The target is a pyrrolo-quinoline quinone repeat domain-containing protein from Streptomyces, and the starting binder is a 124-residue nanobody, numbered sequentially along its chain. All structures and binding effects described here are computed, and none has been tested by experiment.

Target sequence: MDAASGGRRWQRSYGRDTWPTPAVGDGTVYLGSNGWYLWAVDAATGKERWKQETGAAHQSSPTVAEDTVYIGSEDMSLRAVNAATGEERCRLHTRGKVNSPPVVADGSVYVSSQDNFLHAVHT

Starting design: QVQLVESGGGLVQPGGSLRLSCAASGFTYDVLAMAWFRQAPGKEREGVSWLFFSNDLKTYVDSVKDRFTISRHNANNTVYLQMNMLKPEDTAIYYCAAVVGEYGAGKSNLKFYWGQGTQVTVSS

Predicted complex (target, then binder):
């Protein structure tokens, strides 16, 4: 029963879910948090490869596509970061919080924003 | 306080099976994932399988794929590793790990907690 476990995971302390859903690519686990960071952790060693600030305490679940990780933030941005290094490649600024997981399809990244628009950008 | 207790290790012949258990207790922060690592003699500890609690995502190192299965029992915070078709190269101490998001001063840090380990020996 996942709902009962989620309740005891302090959901209401830090948002809807305590933590964003992870993403995995090429032996790396990408963990978002309710604490300002996106972490990349080596699955084989358990060691941090990098961490990157996301501009706010709350963020979307990350989405990995090829060599890029996409993450939305309550600072009203979608960020694209290098999957290997965490270095920001580019950023889309919206007029509302970006809490929904980005979706990558057909060379574009789609995000919903609390500004009531669906935003699409080329990868 | 924080405890991870592994069990289920032992001696088994090649081709055999074992089921490892890891019971987790004493956490005051959210556990984001639990994982199995192993350390063979003379080698560094390596990740074997991860289970992420938010979406039940499971990963496996290539050498154990299709032979090992990670699972959990929600009622008692226990994670299992079912190990089938065991090979001599699976011989190692198997460690349970928990990945926790600990909060302080408005920021979180990832912290790993480790069990004591359980020996798995695959030998004829």
């Amino acid at each position: 029963m996942d709902a009962a476990s989620g309740g005891r995971r302090w959901q209401r302390s830090y948002g809807r879910d305590t933590w964003p859903t992870p993403a995995v690519g090429d032996g790396t686990v990408y963990l978002g948090s309710n604490g300002w960071y996106l972490w990349a952790v080596d699955a084989a060693t358990g060691k941090e490869r990098w961490k990157q600030e996301t501009g706010a305490a709350h963020q979307s679940s990350p989405t990995v596509a090829e060599d890029t990780v996409y993450i939305g933030s309550e600072d009203m941005s979608l960020r694209a970061v290098n999957a290997a290094t965490g270095e920001e490649r580019c950023r889309l600024h919206t007029r509302g919080k970006v809490n929904s997981p980005p979706v990558v399809a057909d060379g574009s990244v789609y995000v919903s924003s609390q500004d009531n628009f669906l935003h699409a950008v080329h990868t | 306080q924080v405890q991870l207790v592994e069990s289920g290790g032992g001696l088994v012949q090649p081709g055999g099976s074992l089921r490892l258990s890891c019971a987790a207790s004493g956490f005051t922060y959210d556990v984001l994932a639990m994982a199995w690592f192993r350390q063979a003699p003379g080698k560094e500890r390596e990740g074997v399988s991860w289970l992420f609690f938010s979406n039940d995502l499971k990963t496996y190192v290539d050498s154990v794929k299709d032979r090992f299965t990670i699972s959990r029992h929600n009622a008692n915070n226990t994670v299992y590793l079912q190990m089938n078709m065991l090979k001599p190269e699976d011989t190692a101490i198997y460690y349970c790990a928990a990945v926790v998001g600990e909060y302080g001063a408005g920021k979180s840090n990832l912290k790993f907690y480790w069990g004591q380990g359980t020996q798995v020996t695959v030998s004829s």

The nanobody's CDR1 residues D30 and L32 and CDR3 residues Y103 and S108 gather around the target's loop residue W19. In CDR2, F52 rests on target P22, V29 and L31, while CDR3's L110 covers target L31 and W39. Binder F37, G47, W50 and F112 meet the target's loop from A43 to G46. This is the initial working design, and every edit is made to the binder.

As a result of F to R at position 52 and F to I at position 53, predicted affinity falls sharply. The mutant cannot be placed reliably on the target. Binder F52 lies against nonpolar P22, V29 and L31 of the target, a plausibly poor setting for a charged arginine, though the neighboring edit may contribute.

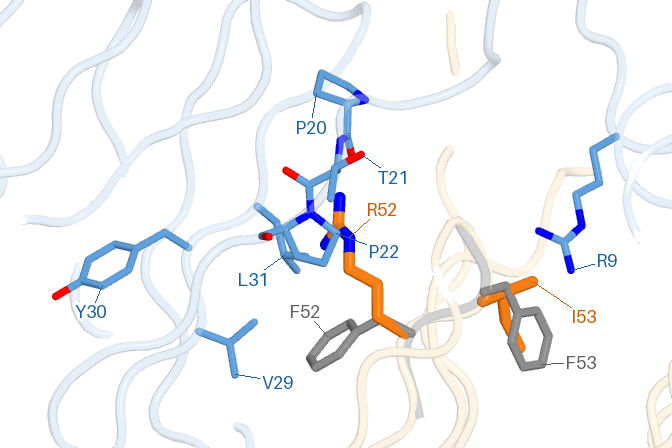
F to R at 52 and F to I at 53 are overlaid on the earlier pose, with old side chains gray, new ones orange and target residues, including P22, V29 and L31, blue. In every panel, a dashed line is a polar contact in that particular model; the text goes by what most predictions agree on, which may be fewer bonds.

Due to S to E at position 108 and K to H at position 111, the modeled interaction is undermined. The glutamate keeps serine's hydrogen bond to target S33 and adds contacts with G35, Y37 and W39, but binder L110 loses target L31. Position 111 makes no lasting contact either way. The added contacts may not repay the cost of placing a charge among aromatic rings.

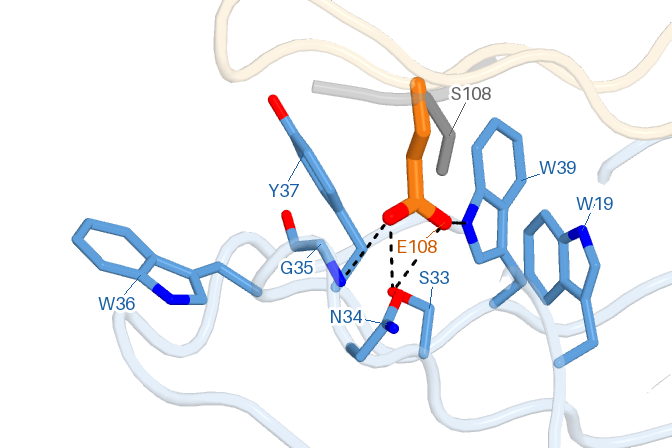
S to E at 108 is shown with target W19, S33, G35, Y37 and W39.

The predicted outcome for L to F at position 32 and F to Y at position 53, against the working design, is a large loss. No dependable pose emerges. Binder L32 sits against target W19, where a rigid ring may not fit, whereas F53 has no settled contact to lose.

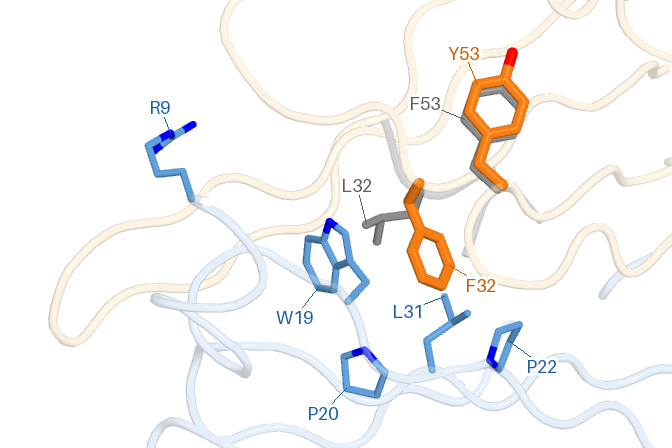
L to F at 32 and F to Y at 53 appear with target W19, P20, P22 and L31.

With D to K at position 30 and F to I at position 112, computed binding is weaker than that of the working design. The lysine trades contact with target W19 for a hydrogen bond to the backbone of D17. The isoleucine only grazes target G46, where phenylalanine covers both V41 and G46. Either loss of packing could account for the decline.

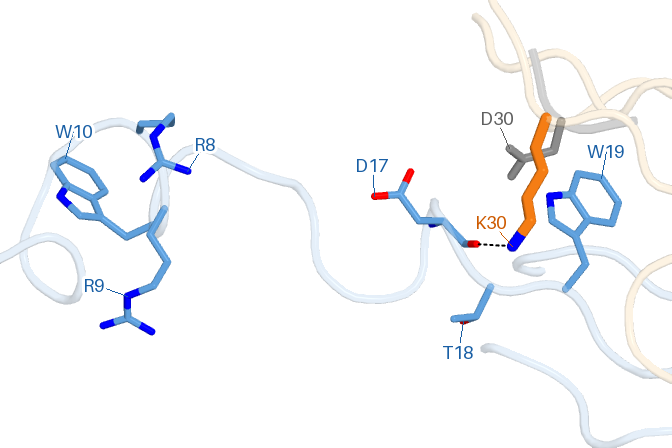
D to K at 30 is shown with target D17, T18 and W19.

In the computational screen, N to L at position 55 with Y to N at position 103 is predicted to weaken binding greatly. The pose becomes uncertain. The edits remove an asparagine lying on target T21 and P22 and a tyrosine touching target Y14, W19 and N34, and their effects cannot be separated.

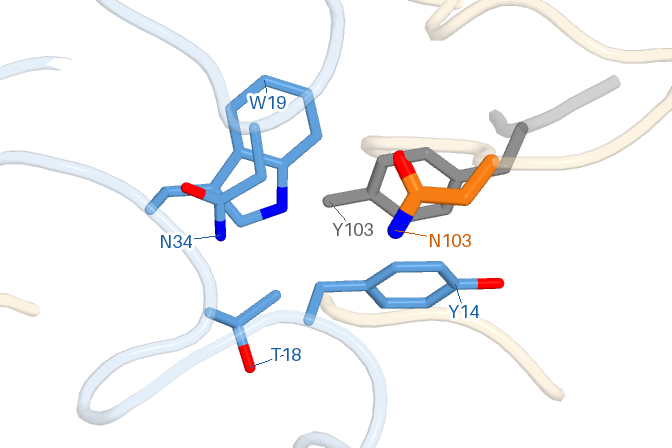
Y to N at 103 is overlaid on the earlier pose beside target Y14, W19 and N34.

With D to Y at position 30 and S to A at position 108, the predicted grip on the target loosens. The tyrosine keeps contact with target W19 and reaches D17. Alanine, lacking a hydroxyl, gives up the hydrogen bond to target S33 and only brushes W19, which suggests that serine's small polar group is useful here.

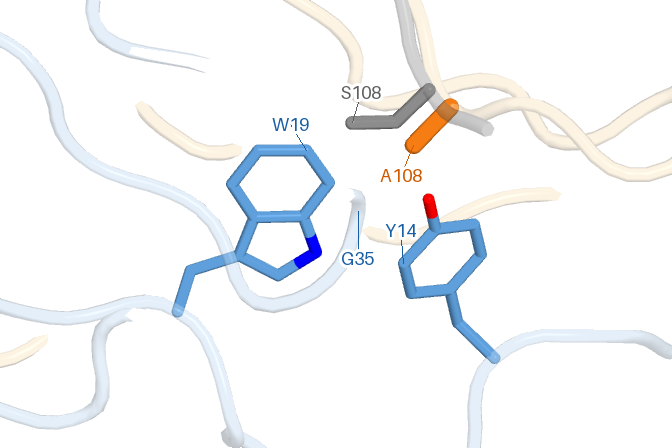
S to A at 108 is shown near target Y14, W19 and G35, with the old binder overlaid on the new pose.

After D to N at position 30 and F to E at position 53, predicted affinity roughly holds. The asparagine packs against and hydrogen-bonds to target W19. The nanobody shifts, bringing its V31, N77 and new glutamate onto target W10 and its F52 onto target V24. These contacts do not explain the lack of a gain, and the working design stays as it is.

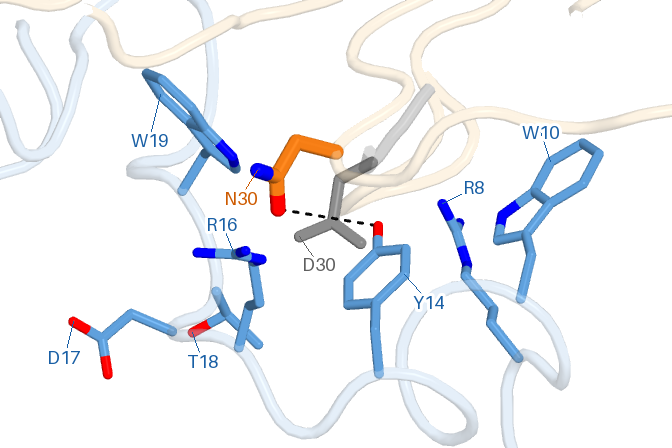
D to N at 30 appears with target W10, D17, T18 and W19.

Due to L to F at position 32 and N to S at position 55, the modeled interaction is severely undermined. The mutant finds no reliable placement. Serine may be too short to replace asparagine against target T21 and P22. Both mutants with phenylalanine at 32 fare badly, however, which points to crowding beside target W19 without proving it.

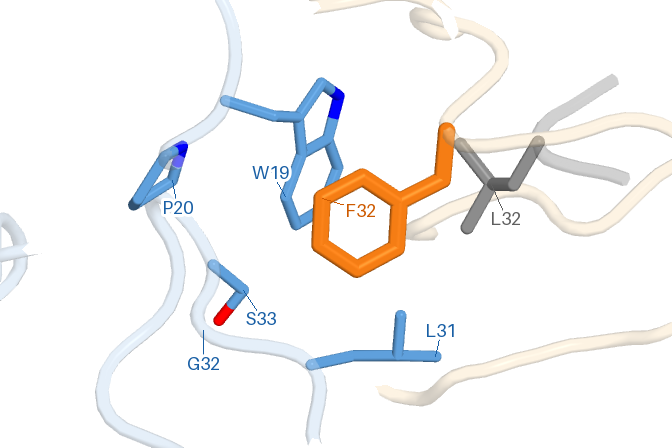
L to F at 32 is shown with target W19, P20 and L31.

For S to N at position 54 and L to I at position 57, the computed outcome relative to the working design is a loss. The asparagine turns a glancing contact into hydrogen bonds with the backbone of target W19 and P20, while the isoleucine loses leucine's faint touch on target V24. The contacts offer no clear explanation, although new hydrogen bonds can yield little when they replace bonds to water.

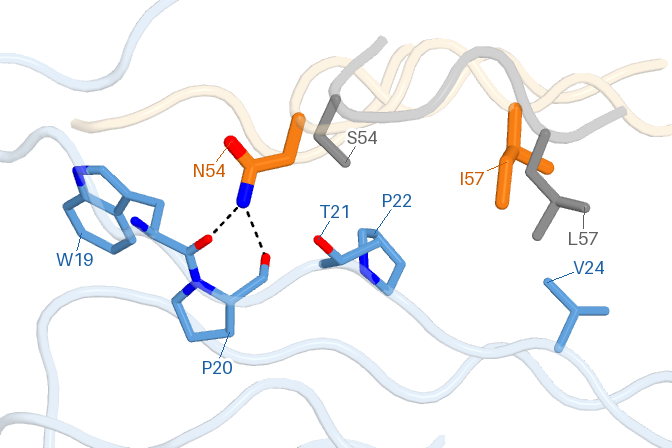
S to N at 54 and L to I at 57 appear with target W19, P20, P22 and V24.

The mutant with G to I at position 101 and L to Y at position 110 has weaker predicted binding than the working design. Its pose is uncertain. Isoleucine may restrict CDR3 where glycine skims target W19, or tyrosine's hydroxyl may be poorly accommodated where leucine meets target L31 and W39.

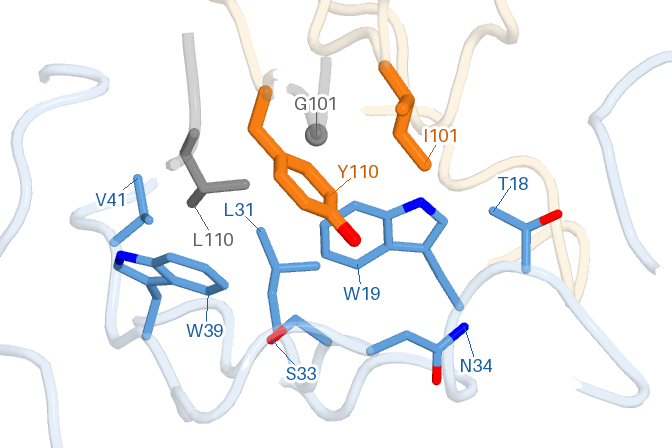
G to I at 101 and L to Y at 110 are overlaid on the earlier pose near target W19, L31 and W39.

In the screen, F to L at position 53 with Y to I at position 103 is predicted to strengthen binding. The leucine packs against target W10 and Y14, where phenylalanine has no steady partner. The isoleucine keeps target W19 but gives up tyrosine's hydrogen bond and its contacts with Y14 and N34. The pose shifts, adding binder F52 on target V24 and binder N77 on target W10. Glutamate at 53 accompanies a similar shift without a gain, so a nonpolar side chain may suit W10 better, though neither edit is isolated. This mutant becomes the working design.

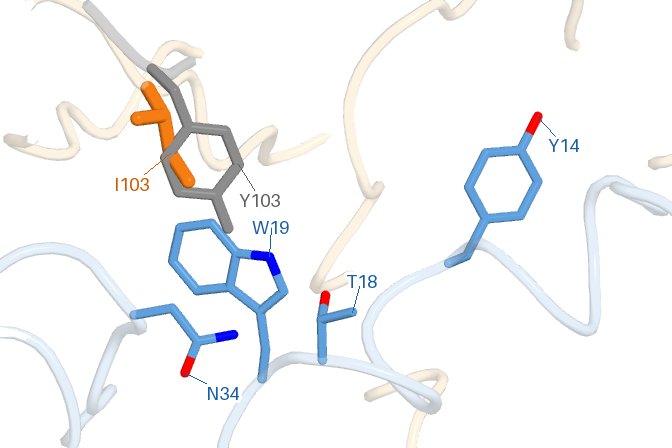
Y to I at 103 is shown with target Y14, W19 and N34.

With S to F at position 54 and G to E at position 106, the modeled grip loosens markedly. No trustworthy pose is found. Both original residues are small and lie lightly against the target, the serine by Y14, T21 and P22 and the glycine by G35 and W36. Either site may lack room for more.

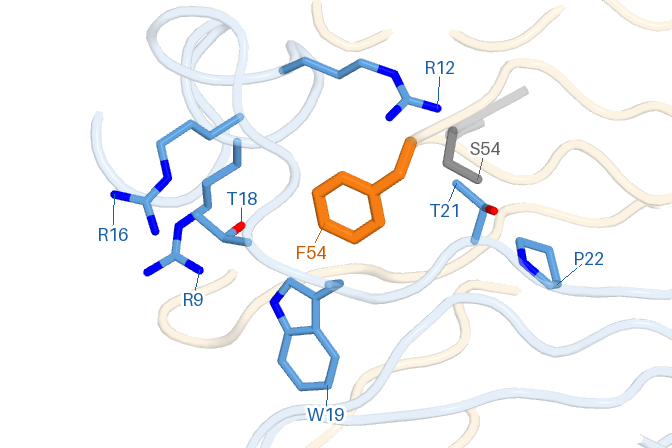
S to F at 54 appears with target W19, T21 and P22.

As a result of F to Y at position 52 and I to V at position 103, predicted affinity drops steeply. Modeling yields no reliable pose. Tyrosine would bring a hydroxyl to the target's P22, V24, V29 and L31, and valine offers less surface to target W19. Together with the arginine mutant, this suggests that position 52 needs a fully nonpolar side chain.

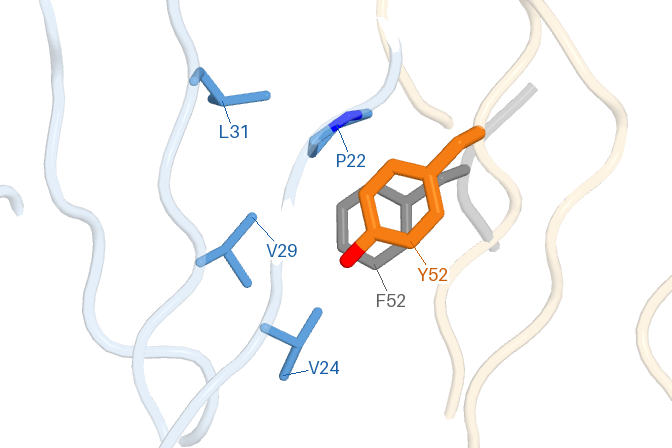
F to Y at 52 is shown with target P22, V24, V29 and L31.

Due to V to L at position 99 and L to F at position 110, the modeled interaction is reinforced. Leucine reaches target L31, where valine has no steady contact, and phenylalanine extends position 110's coverage from target L31 and W39 to W19 and V41. Binder W50 gains target V29, and binder S54 hydrogen-bonds to target T21. Binder D30 exchanges its side-chain contacts with target W19 for a bond to that residue's backbone, while binder L53 leaves target Y14. Fuller hydrophobic packing, without tyrosine's hydroxyl, is a plausible cause of the gain. Both edits join the working design.

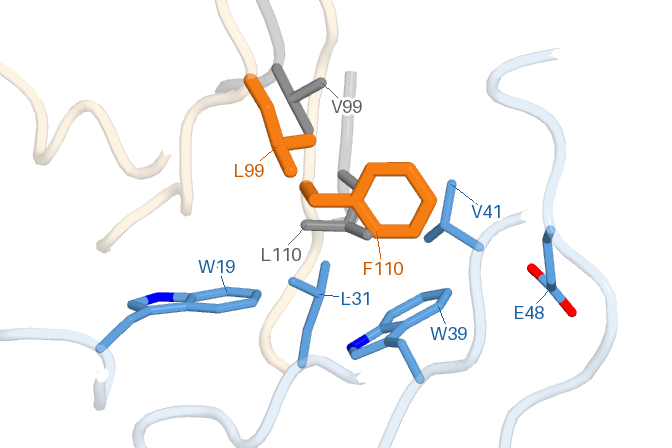
V to L at 99 and L to F at 110 appear with target W19, L31, W39 and V41.

The predicted outcome for S to Q at position 54 and K to L at position 107 is a large loss against the working design. Glutamine adds hydrogen bonds to the backbone of target W19 and T21, and binder G106 gains one to target W36. Leucine keeps target W36 but forfeits lysine's packing on Y37 and its salt bridge to the target's E53. Binder S108 also loses its bonds to target S33 and G35. The disrupted CDR3 contacts probably outweigh the additions.

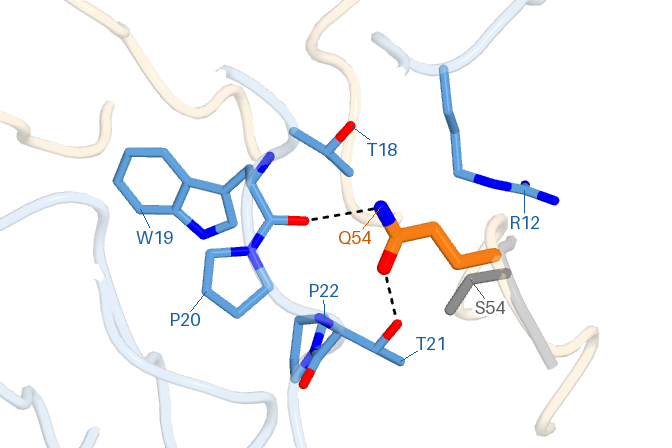
S to Q at 54 is shown with target W19, P20, T21 and P22.

The best design overall carries F to L at position 53, V to L at position 99, Y to I at position 103 and L to F at position 110. It is predicted to bind far better than the start, with a confidently modeled interface.

Final design: QVQLVESGGGLVQPGGSLRLSCAASGFTYDVLAMAWFRQAPGKEREGVSWLFLSNDLKTYVDSVKDRFTISRHNANNTVYLQMNMLKPEDTAIYYCAALVGEIGAGKSNFKFYWGQGTQVTVSS

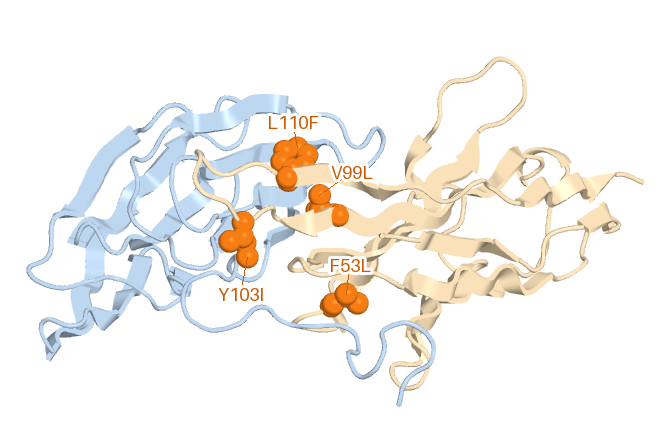
The final complex is shown with the target pale blue, the binder pale orange and the side chains that differ from the start as orange spheres.

The predictions favor nonpolar coverage of the target's strands, with binder F52 on V24 and V29, L99 on L31, F110 among W19, L31, W39 and V41, and F112 on V41 and G46. They also favor binder L32 against target W19 and L53 against target W10, which several framework residues help enclose. Binder I103, which ends up beside target D17, shows that this position need not be aromatic.

Around this packing, the models favor binder S54 and S108 as small hydrogen-bonding partners for target T21 and S33, N55 against target T21, and salt bridges from binder D30 and K107 to target R12 and E53, respectively. Binder G47 and W50 retain their bonds to the backbone of target A44 and A43. Since the edits come in pairs, these preferences remain inferences, but the predictions argue against polar groups at 52 and 110, added bulk at 32, 54, 101 and 106, and new hydrogen bonds gained at the expense of existing contacts.